The target is a helix-turn-helix domain protein from Kutzneria, and the sequence shown may be just one domain of it.

Target sequence: MHESRDTESATFGALADPSRRAVLRLLSEHPELTASQIAAGFHHIGRTAVSTHLRILREAGLVQERRQGRFRLYSLRTRPVEEAVTVLSRLVTTHRHQPHHRVEQPIRLTGG

The site spans a loop stretch from H30 to T34, the neighbouring helix residue Q37, and a hairpin running from R66 to L73, with E82 nearby. The binder is a nanobody, numbered sequentially along its chain.

Starting nanobody: EVQLVESGGGLVQAGGSLRLSCVASGIISSDNMMAWYRQPPGNERDWVATIVDDKATYADSVKGRFTVSRDNAKNTLYLQMNSLEPEDTATYYCWDYDNMIWGQGTLVTVSS

A model of the two together, with the target as the first chain:
Amino acid sequence: MHESRDTESATFGALADPSRRAVLRLLSEHPELTASQIAAGFHHIGRTAVSTHLRILREAGLVQERRQGRFRLYSLRTRPVEEAVTVLSRLVTTHRHQPHHRVEQPIRLTGG
Amino acid sequence: EVQLVESGGGLVQAGGSLRLSCVASGIISSDNMMAWYRQPPGNERDWVATIVDDKATYADSVKGRFTVSRDNAKNTLYLQMNSLEPEDTATYYCWDYDNMIWGQGTLVTVSS
């Protein structure tokens, strides 16, 4: 239970940053990219920031890193993204299927 | 501009062998990092193998059965597939990391 909620929080935290979403978008368009290829797509934020974003994304489980010789290759991991989509979809589904009930407003009495 | 064309797919019985080719048109360095991917019917594209600097790495599901090689004189990447199983049925694509392009794919069907 707590582990699942911790993973969900890491995913949404990583997704909150627009630069990290842009990195994920780039990775979604390609099977794998090197760190240099990713950095080339984001000249405006510098190499150090790209490295930090990749670390945060990897620690959140949203990207996978593997070695091929001297290269580090990054790819999108879709499962945590799918899980996040499921969480959001359930909010919408639950609301739509909620029986129509009015929440009774508290009666204004001495207690409260 | 580089284009990749896969060929060699077809119908083969389980236990059989096929050799796929990926021919590059245009300027390709002999040091290009290249890969084979496959997409089983109704599923996502899966990594099969990557080669750079004459080093190849393989997905666990194909180790010992598949071999990547290249012929630089012909600008051709090969995938030798032995001991084929029905689970190897897929459209096979080559990917050029350096030019960030796919081929159009070649269908392999393995019947039992």

Every structure and binding change here comes from a model's prediction, and none is measured. Each round makes substitutions in the parent sequence, meaning the best design so far, and is judged against it.

Q: Is the variant with M to L at position 33 predicted to be the better binder?

A: Yes, by a wide margin, and it becomes the parent sequence. In CDR1, the binder's M33 rests against the target's F71 and L73, while leucine touches only F71. The contacts alone don't explain the gain, though a less flexible hydrophobic side chain may sit more snugly against that ring.

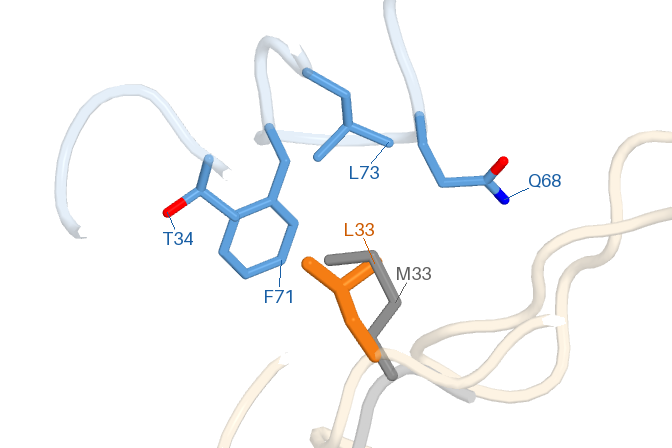
M to L at position 33 near the target's Q68, F71 and L73, with the old side chain gray, the new one orange and target residues blue. The close-ups each come from a single predicted structure, whose polar contacts are dashed; some don't hold up in repeat predictions, and the text doesn't count them.

Q: Suppose we introduce L to V at position 33 and T to S at position 50. What happens to binding?

A: Predicted binding drops sharply, and no reliable pose emerges. In the parent sequence, L33 lies against the target's F71, while T50 in CDR2 hydrogen bonds to R66 and the Q68 backbone and packs against Q68. Both substitutions remove a carbon, which may loosen the fit against the hairpin, but their effects can't be separated.

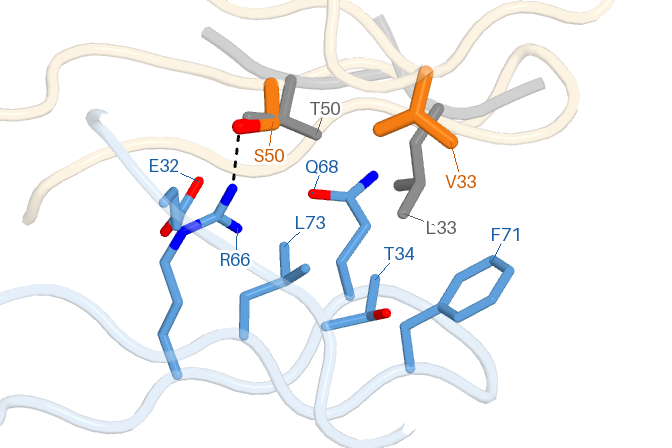
L to V at position 33 and T to S at position 50, with the target's R66, Q68 and F71.

Q: Give a verdict on A to Y at position 56 with D to A at position 98: tighter, looser or the same?

A: Much looser, by prediction, with no dependable placement on the target. A56 in CDR2 only grazes the target's Q68, and D98 in CDR3 only grazes Q37. Such light contacts don't account for the loss, although added bulk or a missing charge could disturb the binder's own loops.

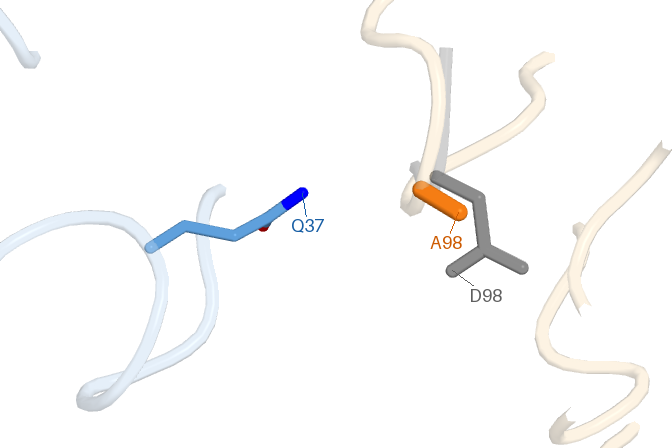
D to A at position 98, with the target's Q37.

Q: Does the variant with W to H at position 95 retain less affinity than the parent sequence?

A: Yes, far less is predicted, and its pose is uncertain. W95 in CDR3 lies against the target's H30 and P31. Tryptophan offers proline a broad nonpolar face, which the smaller, more polar histidine ring probably can't replace.

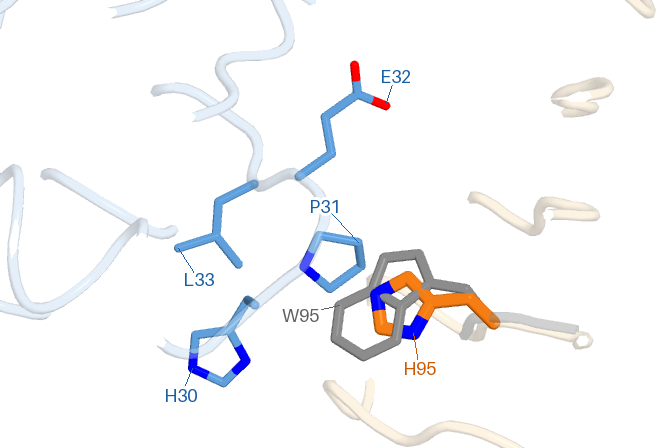
W to H at position 95, laid onto the parent pose beside the target's H30 and P31.

Q: What is the call on V to G at position 52 with M to F at position 100: keep, cut or indifferent?

A: Keep, since predicted binding improves, and both pass into the parent sequence. In CDR2, V52 packs against the target's Q68 and F71, whereas glycine only brushes Q68. In CDR3, F100 keeps methionine's contacts with the target's H30 and L33 and adds Q37, while the binder's W95 loses its packing against H30. The ring may cover this patch better, or glycine may relax CDR2.

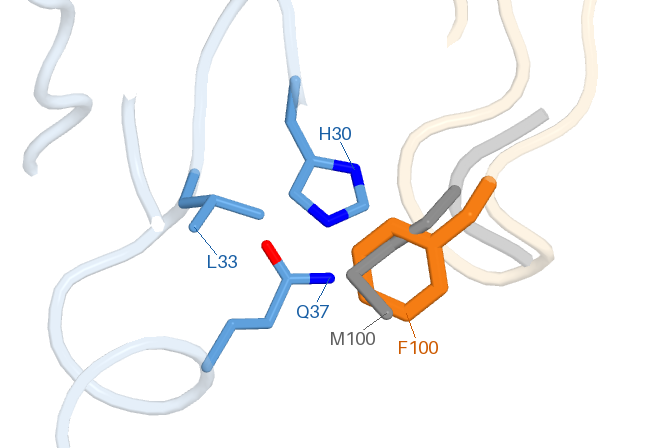
M to F at position 100, with the target's H30, L33 and Q37.

Q: Were the binder to carry W to L at position 95 and F to G at position 100, how would it fare?

A: Likely far worse than the parent sequence, as the model can't place it with confidence. W95 covers the target's P31, and F100 covers its H30, L33 and Q37. Removing both rings presumably strips away much of the packing on this loop.

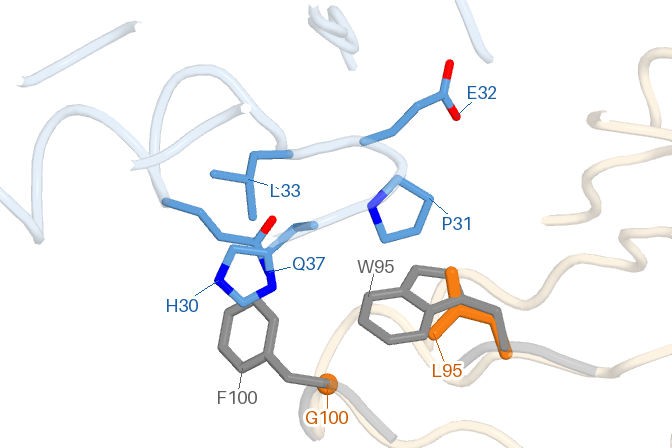
W to L at position 95 and F to G at position 100, laid onto the parent pose near the target's H30, P31 and L33.

Q: Is the variant with F to S at position 100 predicted to be the better binder?

A: No, it is predicted to be worse. Serine just skims the target's H30 and Q37 and no longer reaches its L33. The binder's own L33 gains contact with the target's L73, evidently too little to compensate. This lone substitution suggests that nonpolar bulk at position 100 matters.

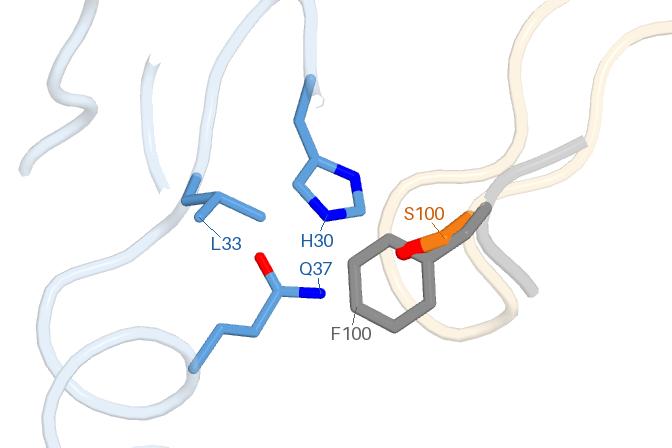
F to S at position 100, with the target's H30, L33 and Q37.

Q: Suppose we introduce L to Y at position 33 and F to R at position 100. What happens to binding?

A: Modelled binding falls steeply, leaving no trustworthy pose. Tyrosine may be too large for leucine's place against the target's F71. Arginine brings a charge to where phenylalanine packs against the target's H30, L33 and Q37. Either could be responsible.

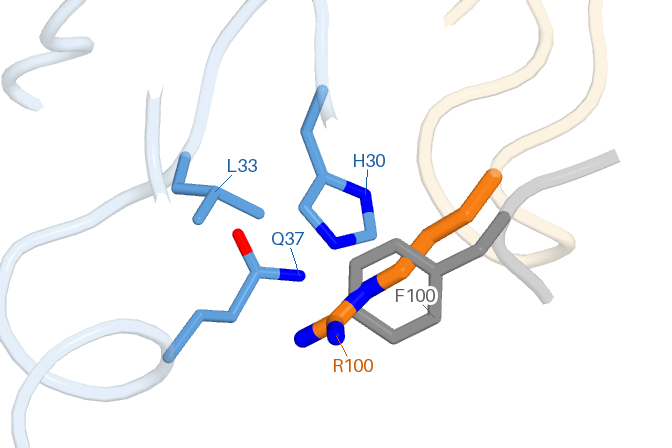
F to R at position 100, with the target's H30, L33 and Q37.

Q: Tighter, looser or the same with Y to S at position 97?

A: Far looser in the prediction, with no settled pose. Y97 in CDR3 hydrogen bonds to the target's E32 and R66, packs against E32 and L73, and makes a backbone hydrogen bond with Q37. It thus links the loop to the hairpin. Serine keeps a hydroxyl but probably lacks the reach and surface for that job.

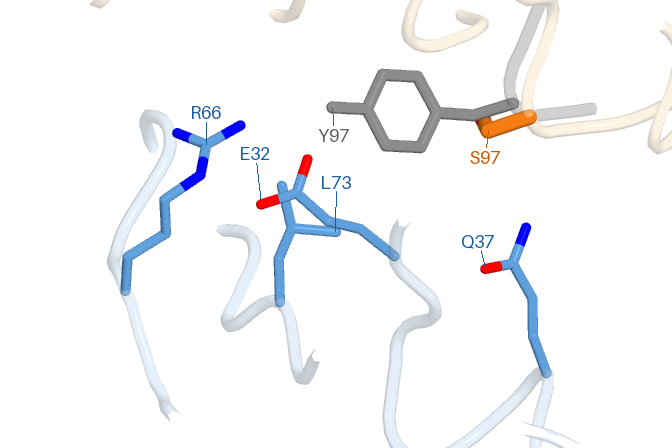
Y to S at position 97, with the target's E32, Q37, R66 and L73.

Q: Does the variant with I to L at position 51 and D to G at position 54 retain less affinity than the parent sequence?

A: No, it is predicted to hold more, and both substitutions are carried forward. Position 51 only grazes the target's Q68 before and after, and position 54 makes no lasting contact in either form. The benefit may be indirect, perhaps through the shape of the CDR2 turn, and neither substitution can be credited alone.

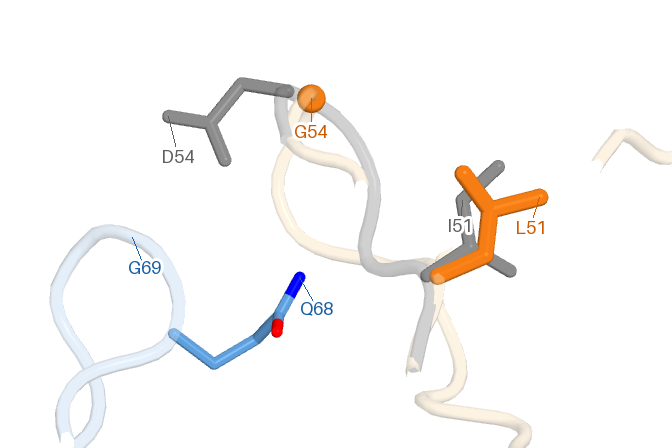
I to L at position 51 and D to G at position 54, with the target's Q68 and G69.

Q: Keep, cut or indifferent on W to N at position 95 with Y to E at position 97?

A: Cut, because computed binding is much weaker and the pose is unresolved. Asparagine gives up the broad ring against the target's P31. Glutamate replaces the tyrosine that bonds to E32 and R66, and although its charge might suit R66, it could repel E32.

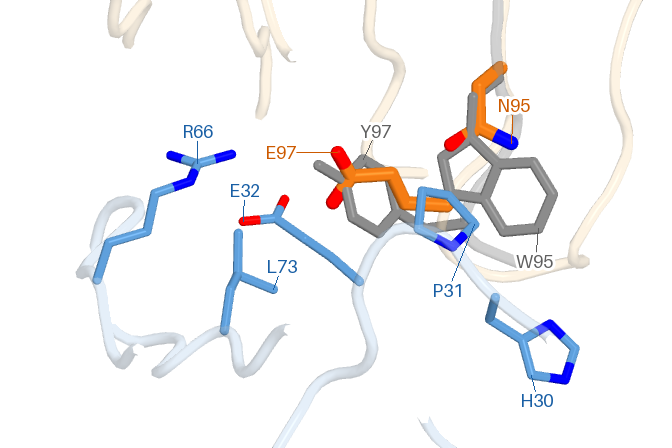
W to N at position 95 and Y to E at position 97, laid onto the parent pose near the target's P31, E32 and R66.

Q: How would a binder carrying Y to L at position 97 and F to Y at position 100 compare with the parent sequence?

A: Likely much worse. L97 packs against the target's E32 and L73 and keeps the backbone bond with Q37, but loses the hydrogen bonds to E32 and R66. Y100 preserves phenylalanine's packing and adds a hydrogen bond to Q37. Elsewhere, the binder's Y37 and W95 gain packing on E32 and H30 respectively, while its T57 stops bonding to R66. The lost polar links plausibly outweigh the gains, though the pairing leaves that open.

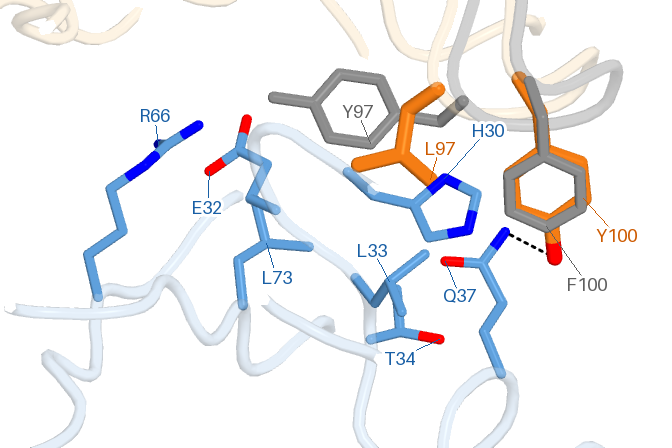
Y to L at position 97 and F to Y at position 100, with the target's E32, Q37, R66 and L73.

Q: Is the variant with G to L at position 52 and F to N at position 100 predicted to be the better binder?

A: No, it is predicted to be far worse and has no convincing pose. G52 now makes a backbone hydrogen bond with the target's Q68, a close approach that leucine might crowd. Asparagine, like serine, offers little nonpolar surface to the target's H30 and L33.

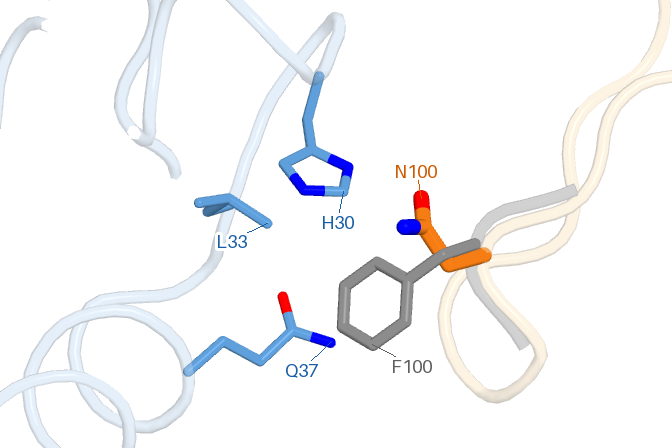
F to N at position 100, laid onto the parent pose beside the target's H30, L33 and Q37.

Q: Suppose we introduce L to F at position 33 and Y to P at position 97. What happens to binding?

A: Expected binding decreases greatly, and the binder's placement becomes unclear. Phenylalanine adds bulk beside the target's F71. Proline can't make tyrosine's bonds to E32 and R66, and it also constrains the backbone near Q37. Losing Y97 could be enough, so this says little about phenylalanine.

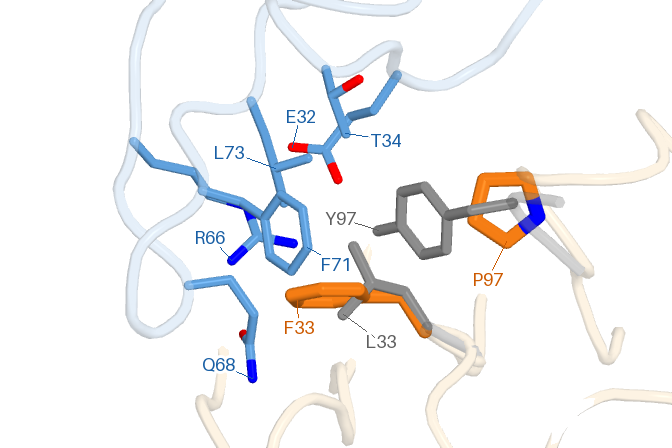
L to F at position 33 and Y to P at position 97, laid onto the parent pose near the target's E32, R66 and F71.

Q: What is the verdict on L to K at position 51 with G to N at position 52: tighter, looser or the same?

A: Looser, according to the model. K51 grazes the target's Q68 just as leucine does, and N52 hydrogen bonds to Q68 in place of glycine's backbone bond. Next door, the binder's D53 loses its packing against G69 and R70 and its bond to the R70 backbone. This suggests that CDR2 sits less well on the hairpin tip.

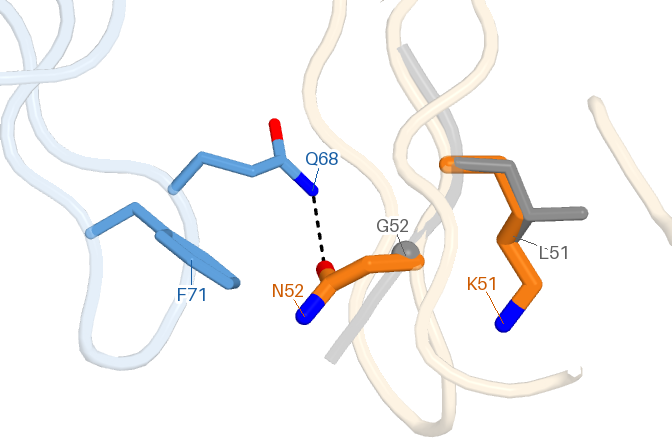
L to K at position 51 and G to N at position 52, with the target's Q68 and F71.

Q: Does the variant with T to I at position 50 and G to R at position 52 retain less affinity than the parent sequence?

A: Yes, much less by prediction, and no firm pose is found. Isoleucine lacks the hydroxyl with which T50 bonds to the target's R66. Arginine puts a long, positive side chain where glycine meets Q68, near a hairpin already bearing R66 and R70. Either may spoil the fit.

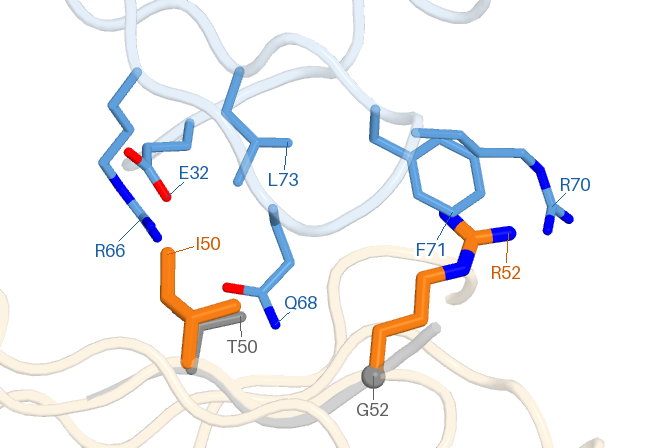
T to I at position 50 and G to R at position 52, laid onto the parent pose near the target's R66, Q68 and R70.

The best design overall comes from round 10 and carries L33, L51, G52, G54 and F100. It is predicted to bind far better than the start, with moderate confidence in the modelled interface.

Final nanobody: EVQLVESGGGLVQAGGSLRLSCVASGIISSDNLMAWYRQPPGNERDWVATLGDGKATYADSVKGRFTVSRDNAKNTLYLQMNSLEPEDTATYYCWDYDNFIWGQGTLVTVSS

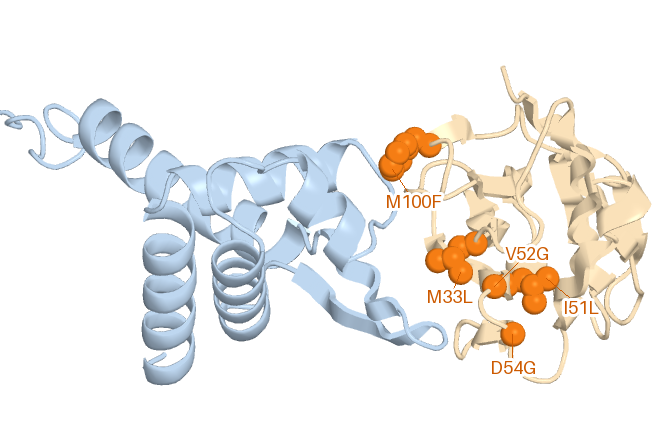
The whole final complex, with the target pale blue, the binder pale orange and side chains that differ from the start as orange spheres.

Against the target's loop, the predictions favor large rings on the binder: W95 on P31, and F100 on H30, L33 and Q37. The framework's Y37 and W102 also cover P31, though neither is varied here. Y97 bridges to the hairpin, apparently needing both its ring and its hydroxyl to engage E32, R66 and L73.

Along the hairpin, they favor leucine at binder position 33 against F71, and a CDR2 that can approach closely. There, T50 and T57 hydrogen bond to R66, G52 and K55 make backbone bonds with Q68, and D53 forms a salt bridge with R70. The support for L51, G52 and G54 comes only from paired substitutions.

The predictions argue against smaller or more polar residues at positions 95 and 100, against replacing Y97 and, less certainly, against changing T50 or adding bulk at 33 and 52. The binder's E44 remains close to the target's like-charged E82, a possible repulsion that no round tests.